# Designing a minibinder against a HigA-family antidote protein

Target, an addiction module antidote protein of the HigA family: MLPKFRIATHPGAILQAEFLKPMGITQAKLARSLQISLNRVNEMIRGKRGITPESALLLAAYFGNSPEFWMNLQAAHDLSQAREGMRKRPGGAVVRMKGRAGRAHGAD

Starting binder, 85 residues: MLVIKKIAEELKEEAPEEDKDFIEKKAKELKRIIKKLIKEAMKNPRIKKKERKRFKKVKRKLKKKFPEFDLDQAFMEADLIVDNI

The site combines the target's N-terminal loop, including Arg6 and Thr9, with target helices bearing Ile14, Glu18, Phe19, Phe69, Asn72 and Leu73. All structures and outcomes here are predictions from modelled interfaces, not measurements.

Each variant is made from the baseline, the best design so far, and its changes carry forward only where stated. Residues belong to the binder unless marked as the target's.

1. Met42 rests against target Phe63, Gly64 and Asn65, while Glu77 hydrogen-bonds to target Thr9. Does changing Met42 to Gln and Glu77 to Trp undermine the baseline? Prediction: Yes, it does. Gln42 keeps only target Gly64. Trp77 reaches more surface, including target Ile14 and Leu73, but loses the hydrogen bonds, which the added packing may not repay.

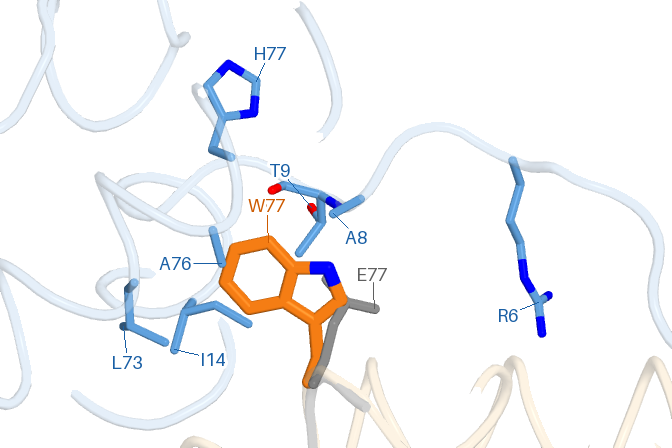
Glu77 to Trp near target Thr9 and Leu73, with the old side chain gray, the new one orange and target residues blue. Each close-up shows one of several predicted models, with close polar atoms joined by dashes; the description keeps to bonds found in a majority of the models.

2. Leu2 touches target Ala13 and Ala17, Leu80 touches target Asn72 and Leu73, and Glu77 and Asn84 hydrogen-bond to target Thr9 and Asn72 respectively. Is a variant with Leu2 to Glu, Glu77 to Leu, Leu80 to Gly and Asn84 to Glu at least as good as the baseline? Prediction: No, it falls far short. No reliable pose emerges. Stripping away nonpolar packing and polar pairing together is a plausible cause.

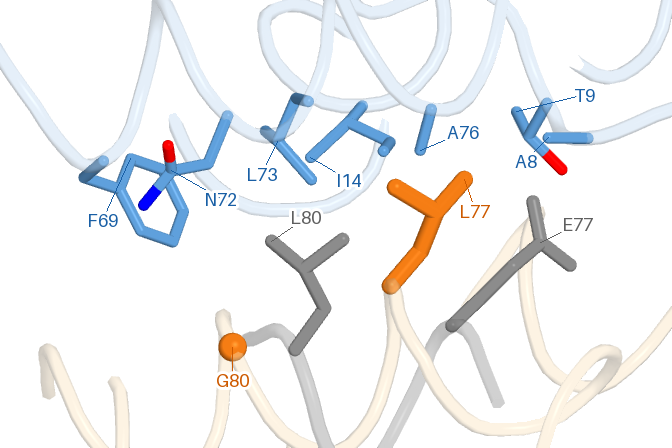
Glu77 to Leu and Leu80 to Gly near target Thr9, Asn72 and Leu73.

3. Glu10 forms a salt bridge with target Arg6, Met76 grazes target Ala8, and Leu80 and Ile81 cover target Leu73 and Phe69 respectively. How do Glu10 to Gly, Met76 to His, Leu80 to Arg and Ile81 to Asn affect the bound state? Prediction: It is greatly destabilised. The binder cannot be placed with confidence, perhaps because polar groups now face a hydrophobic patch.

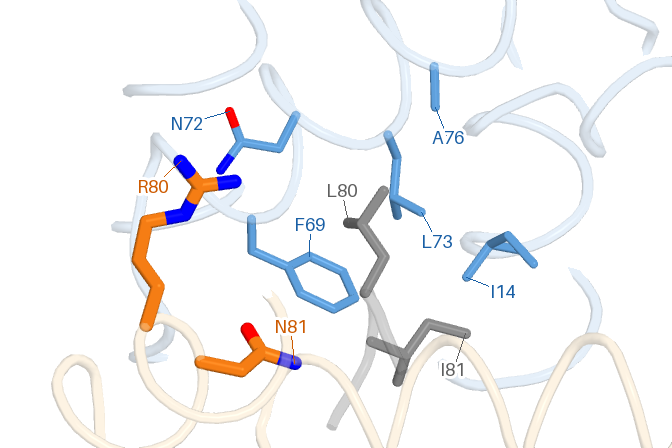
Leu80 to Arg and Ile81 to Asn, laid onto the earlier pose, near target Phe69 and Leu73.

4. Glu68, in a loop, brushes target Met1 and Leu2. Asn84, on helix 4, contacts target Ser66, Phe69 and Asn72. Do Glu68 to Asp and Asn84 to Gln undermine the baseline? Prediction: No, they build on it and are carried forward. Asp68 grazes target Met1, and the longer Gln84 keeps the same partners. Elsewhere, Val3 gains packing against target Ile14 and a backbone hydrogen bond to target Glu18, suggesting better overall seating.

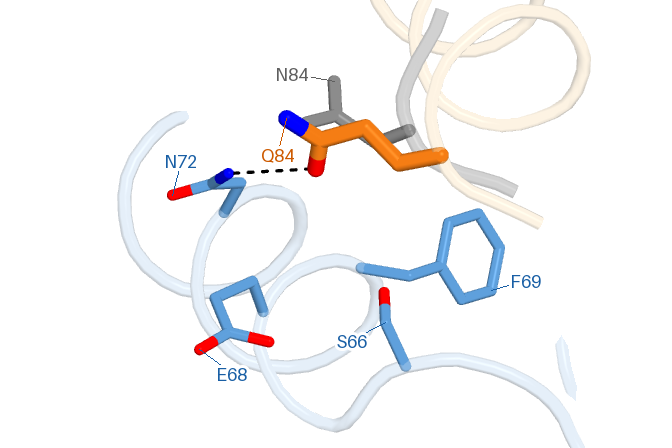
Asn84 to Gln near target Ser66, Phe69 and Asn72.

5. Ala41 has no lasting contact, Gln73 lies against target Leu2 and Arg6, and Leu80 covers target Phe69, Asn72 and Leu73. Does a variant with Ala41 to Ser, Gln73 to Asp and Leu80 to Met at least match the baseline? Prediction: No, it falls short. Asp73 loses target Leu2, Met80 loses target Phe69, and backbone hydrogen bonding to target Arg6 disappears. These losses may matter, but no single change can be blamed.

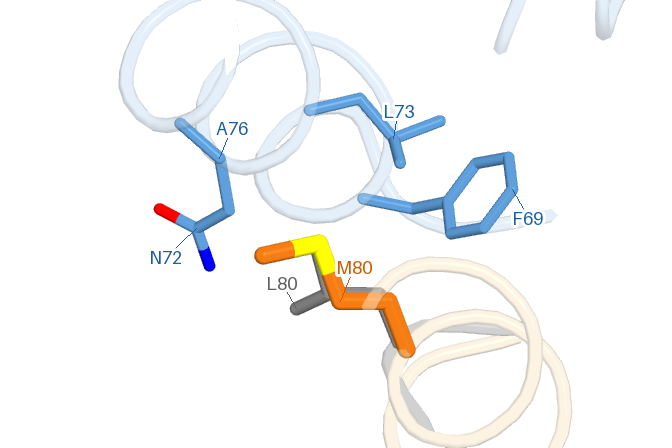
Leu80 to Met near target Phe69, Asn72 and Leu73.

6. Val3 touches target Ile14, Ile34 has no steady partner, Ala74's backbone bonds to target Arg6, and Leu80 covers the patch around target Leu73. What do Val3 to Leu, Ile34 to Gln, Ala74 to Leu and Leu80 to Met do to the bound state? Prediction: It is stabilised, and this variant becomes the baseline. Leu3 also reaches target Thr9, and Gln34's amide hydrogen-bonds to target Glu18. These gains may outweigh Leu74's lost bond and Met80's lost contact with target Phe69.

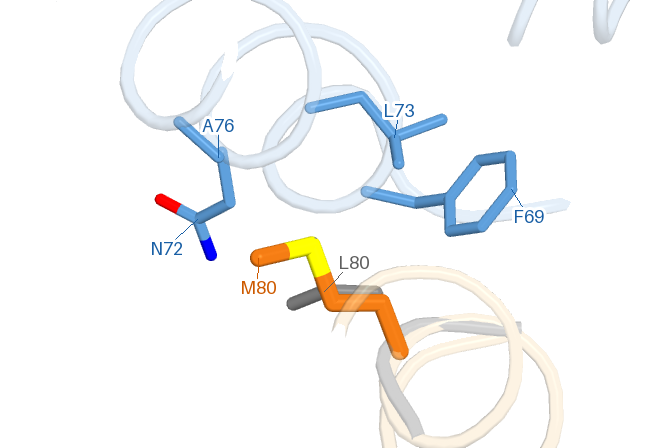
Leu80 to Met beside target Phe69, Asn72, Leu73 and Ala76.

7. Ile38, on helix 2, sits against target Glu18 and Phe19, Gln73 engages target Arg6, and Leu74 lacks a steady partner. Do Ile38 to Ala, Gln73 to Val and Leu74 to Ala undermine the baseline? Prediction: Yes, severely. There is no dependable pose. Alanine may be too small to replace Ile38, and valine offers the target's arginine no polar side chain.

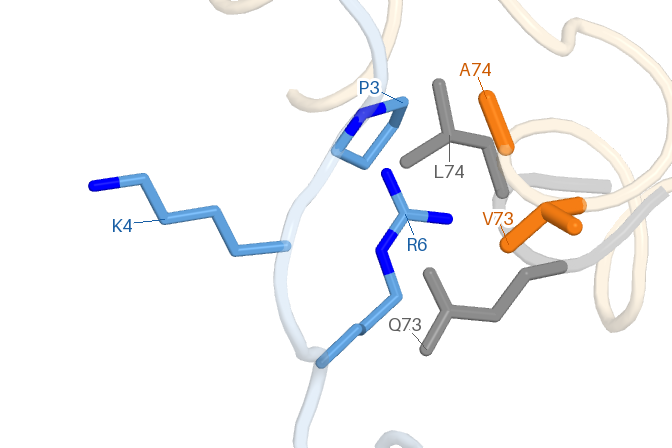
Gln73 to Val and Leu74 to Ala near target Pro3, Lys4 and Arg6.

8. Leu2 touches target Ala13 and Ala17, Gln34 bonds to target Glu18, and Ile85 meets target Phe19 and Asn65. Does a variant with Leu2 to Phe, Gln34 to Met and Ile85 to Tyr clear the baseline's bar? Prediction: No, it misses widely. Phe2 trades target Ala13 for Thr9, Met34 loses contact, Tyr85 only grazes target Phe19, and Gln84's hydrogen bonds vanish. The rings may be too bulky for these sites.

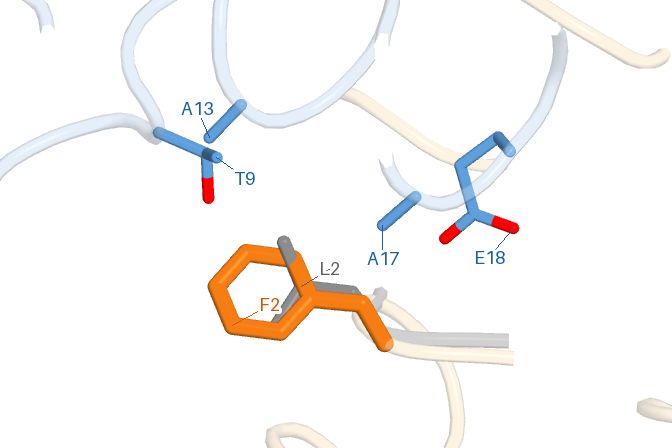
Leu2 to Phe near target Thr9, Ala13 and Ala17.

9. Glu13 has no steady contact, Gln73 engages target Arg6, and Gln84 hydrogen-bonds to target Ser66 and Asn72. How do Glu13 to Trp, Gln73 to Tyr and Gln84 to Asn affect the bound state? Prediction: It is strongly destabilised. Trp13 finds no partner, Tyr73 skims the target's N-terminal loop, and Asn84 only touches target Phe69. Lost hydrogen bonds probably contribute, though Asn84 made them in the starting design, so its shorter length cannot be the whole explanation.

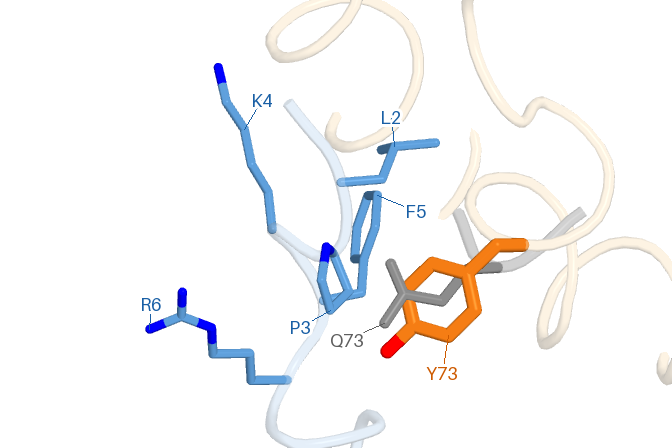
Gln73 to Tyr near target Pro3, Phe5 and Arg6.

10. Glu10 and Leu74 have no steady partners here, while Gln34 bonds to target Glu18 and Gln84 to target Ser66 and Asn72. Do Glu10 to Phe, Gln34 to Tyr, Leu74 to His and Gln84 to Val undermine the baseline? Prediction: Yes, badly. Phe10 and His74 add little contact. Tyr34 and Val84 lean on target Glu18 and Phe69 respectively, and such packing seems a poor substitute for the lost hydrogen bonds.

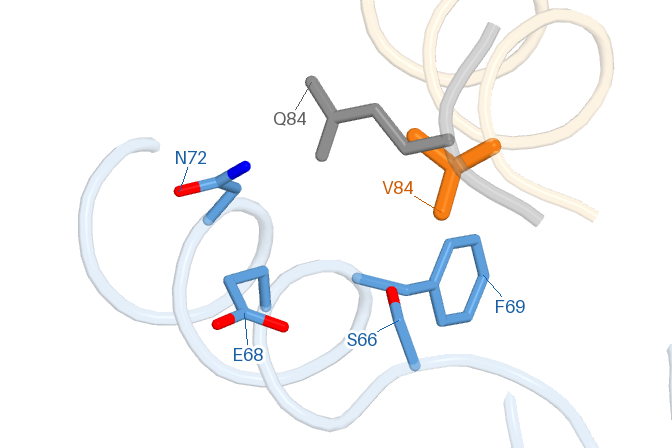
Gln84 to Val near target Ser66, Phe69 and Asn72.

11. Neither Ala41, on helix 2, nor Asn44, in the following loop, steadily touches the target. Is a variant with Ala41 to Ser and Asn44 to Gly as good as the baseline? Prediction: No, it is far worse. The pose shifts, with Ser41 grazing target Met23 and Ile38 sliding from target Glu18 and Phe19 to target Pro22 and Met23. The changes may loosen the helix end that positions Ile38.

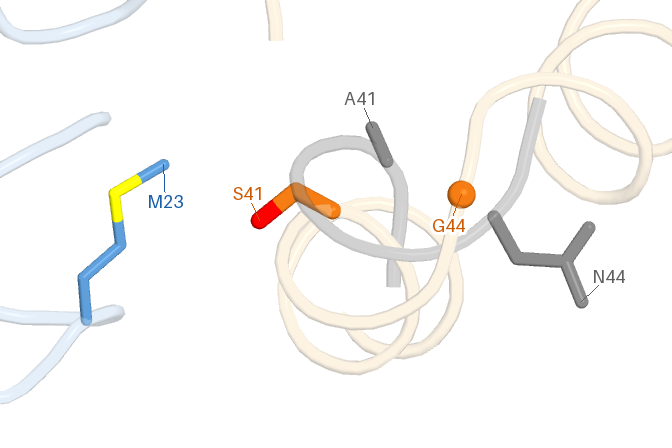
Ala41 to Ser and Asn44 to Gly near target Met23, with the old binder laid onto the new pose.

12. Leu3 nestles against target Thr9 and Ile14, its backbone bonded to target Glu18, while Glu13 has no partner. What is the impact of Leu3 to Gln and Glu13 to Asp on the bound state? Prediction: It is greatly destabilised. Gln3 only skims those residues, Asp13 stays unengaged, and Gln73 lets go of target Arg6. A polar amide probably suits this largely nonpolar spot poorly.

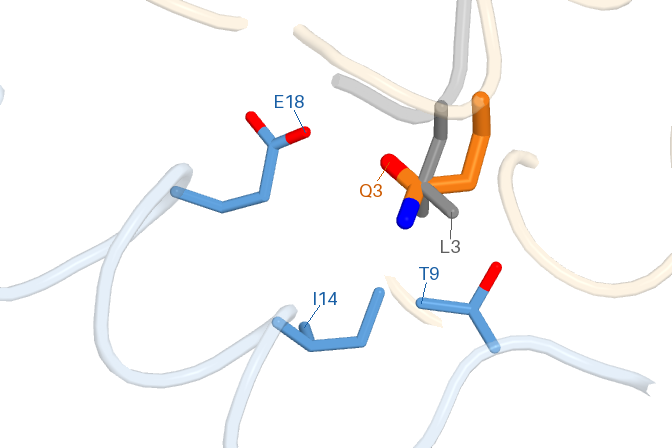
Leu3 to Gln near target Thr9, Ile14 and Glu18.

13. Leu3 contacts target Thr9 and Ile14, Gln73 meets target Arg6, and Met76 lies against target Ala8 and Ala76. Do Leu3 to Arg, Gln73 to Met and Met76 to His undermine the baseline? Prediction: Yes, by a wide margin. No trustworthy pose remains. Burying a charge at position 3 could be costly, though the other changes may contribute.

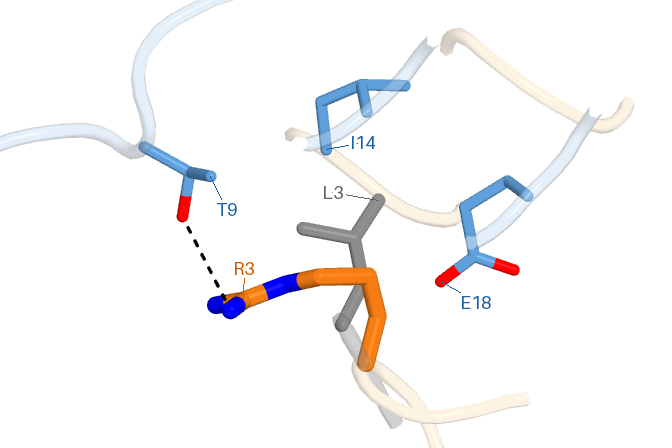
Leu3 to Arg near target Thr9, Ile14 and Glu18.

14. Leu3 touches target Thr9 and Ile14, Gln34 bonds to target Glu18, Arg46 has no steady contact, and Gln73 rests on target Arg6. Does a variant with Leu3 to Val, Gln34 to Ile, Arg46 to Lys and Gln73 to Glu measure up to the baseline? Prediction: No, it falls short. Val3 loses target Thr9, Ile34 and Lys46 lack partners, and Glu73 keeps only its backbone bond. Undoing the contacts gained in variant 6 is a likely factor.

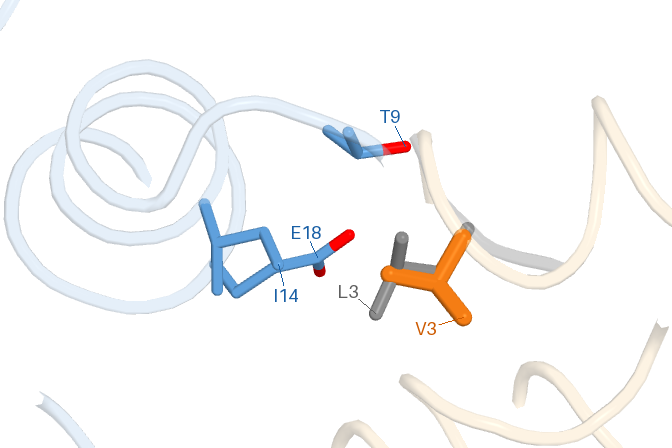
Leu3 to Val near target Thr9, Ile14 and Glu18.

15. Lys6 hydrogen-bonds to target Thr9, Lys26 has no partner, and Gln73 meets target Arg6 through packing and a backbone bond. How do Lys6 to Arg, Lys26 to Leu and Gln73 to Asp affect the bound state? Prediction: It is stabilised, and these changes join the baseline. Asp73 keeps the backbone bond and adds a salt bridge to target Arg6, which may outweigh the like charge of the binder's own Arg6 nearby. Leu26 makes no steady contact. Asp73 formed no such bridge in variant 5, so its value seems to depend on context.

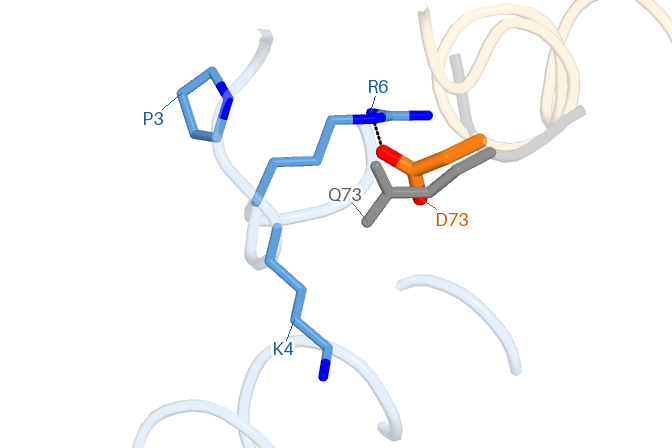
Gln73 to Asp near target Pro3, Lys4 and Arg6.

16. Neither Lys5 nor Ala41 steadily contacts the target. Do Lys5 to Arg and Ala41 to Ser undermine the baseline? Prediction: Yes, they do. Neither new residue engages the target, so contacts do not explain the result. Ser41 also appears in variants 5 and 11, which makes it suspect, but it is never tested alone.

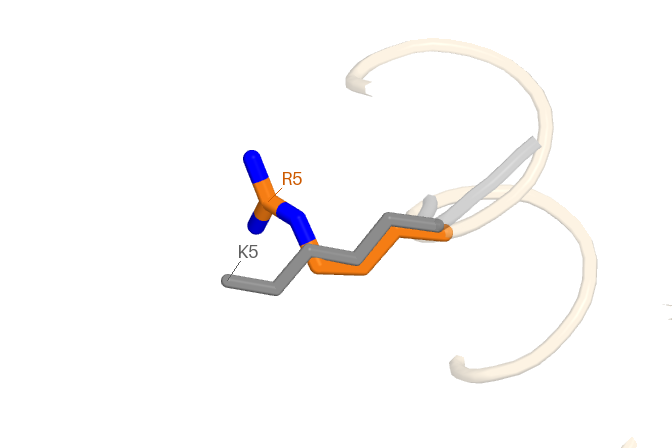
Lys5 to Arg, with no target residue close enough to be drawn.

The best design is variant 15, which also carries the changes from variants 4 and 6 and is predicted to bind far better than the start, through a confidently modelled interface: MLLIKRIAEELKEEAPEEDKDFIEKLAKELKRIQKKLIKEAMKNPRIKKKERKRFKKVKRKLKKKFPDFDLDDLFMEADMIVDQI

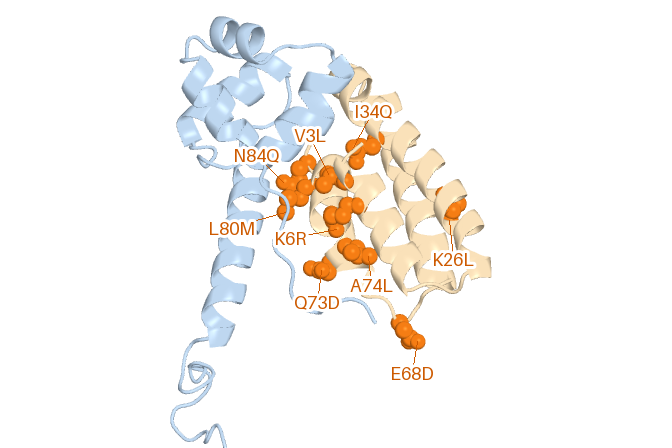
The final complex, with the target pale blue, the binder pale orange and side chains that differ from the start as orange spheres.

On helices 1 and 2, the predictions favor aliphatic side chains beside an amide: Leu2 on target Ala13 and Ala17, Leu3 on target Thr9 and Ile14, Ile38 on target Phe19, and Gln34 bonding to target Glu18. On helix 4, they favor acidic Asp73 and Glu77 facing target Arg6, with Glu77 also bonding to target Thr9. Further along, they favor nonpolar Met80 and Ile81 over target Phe69, and Gln84's amide at target Asn72.

Because the changes come in groups, the cautions are inferences. The predictions argue against polar residues at position 3, aromatic rings at 2, 73, 77 and 85, loss of nonpolar bulk at 38 and 80, and serine at 41, even though Ala41 itself makes no steady contact with the target.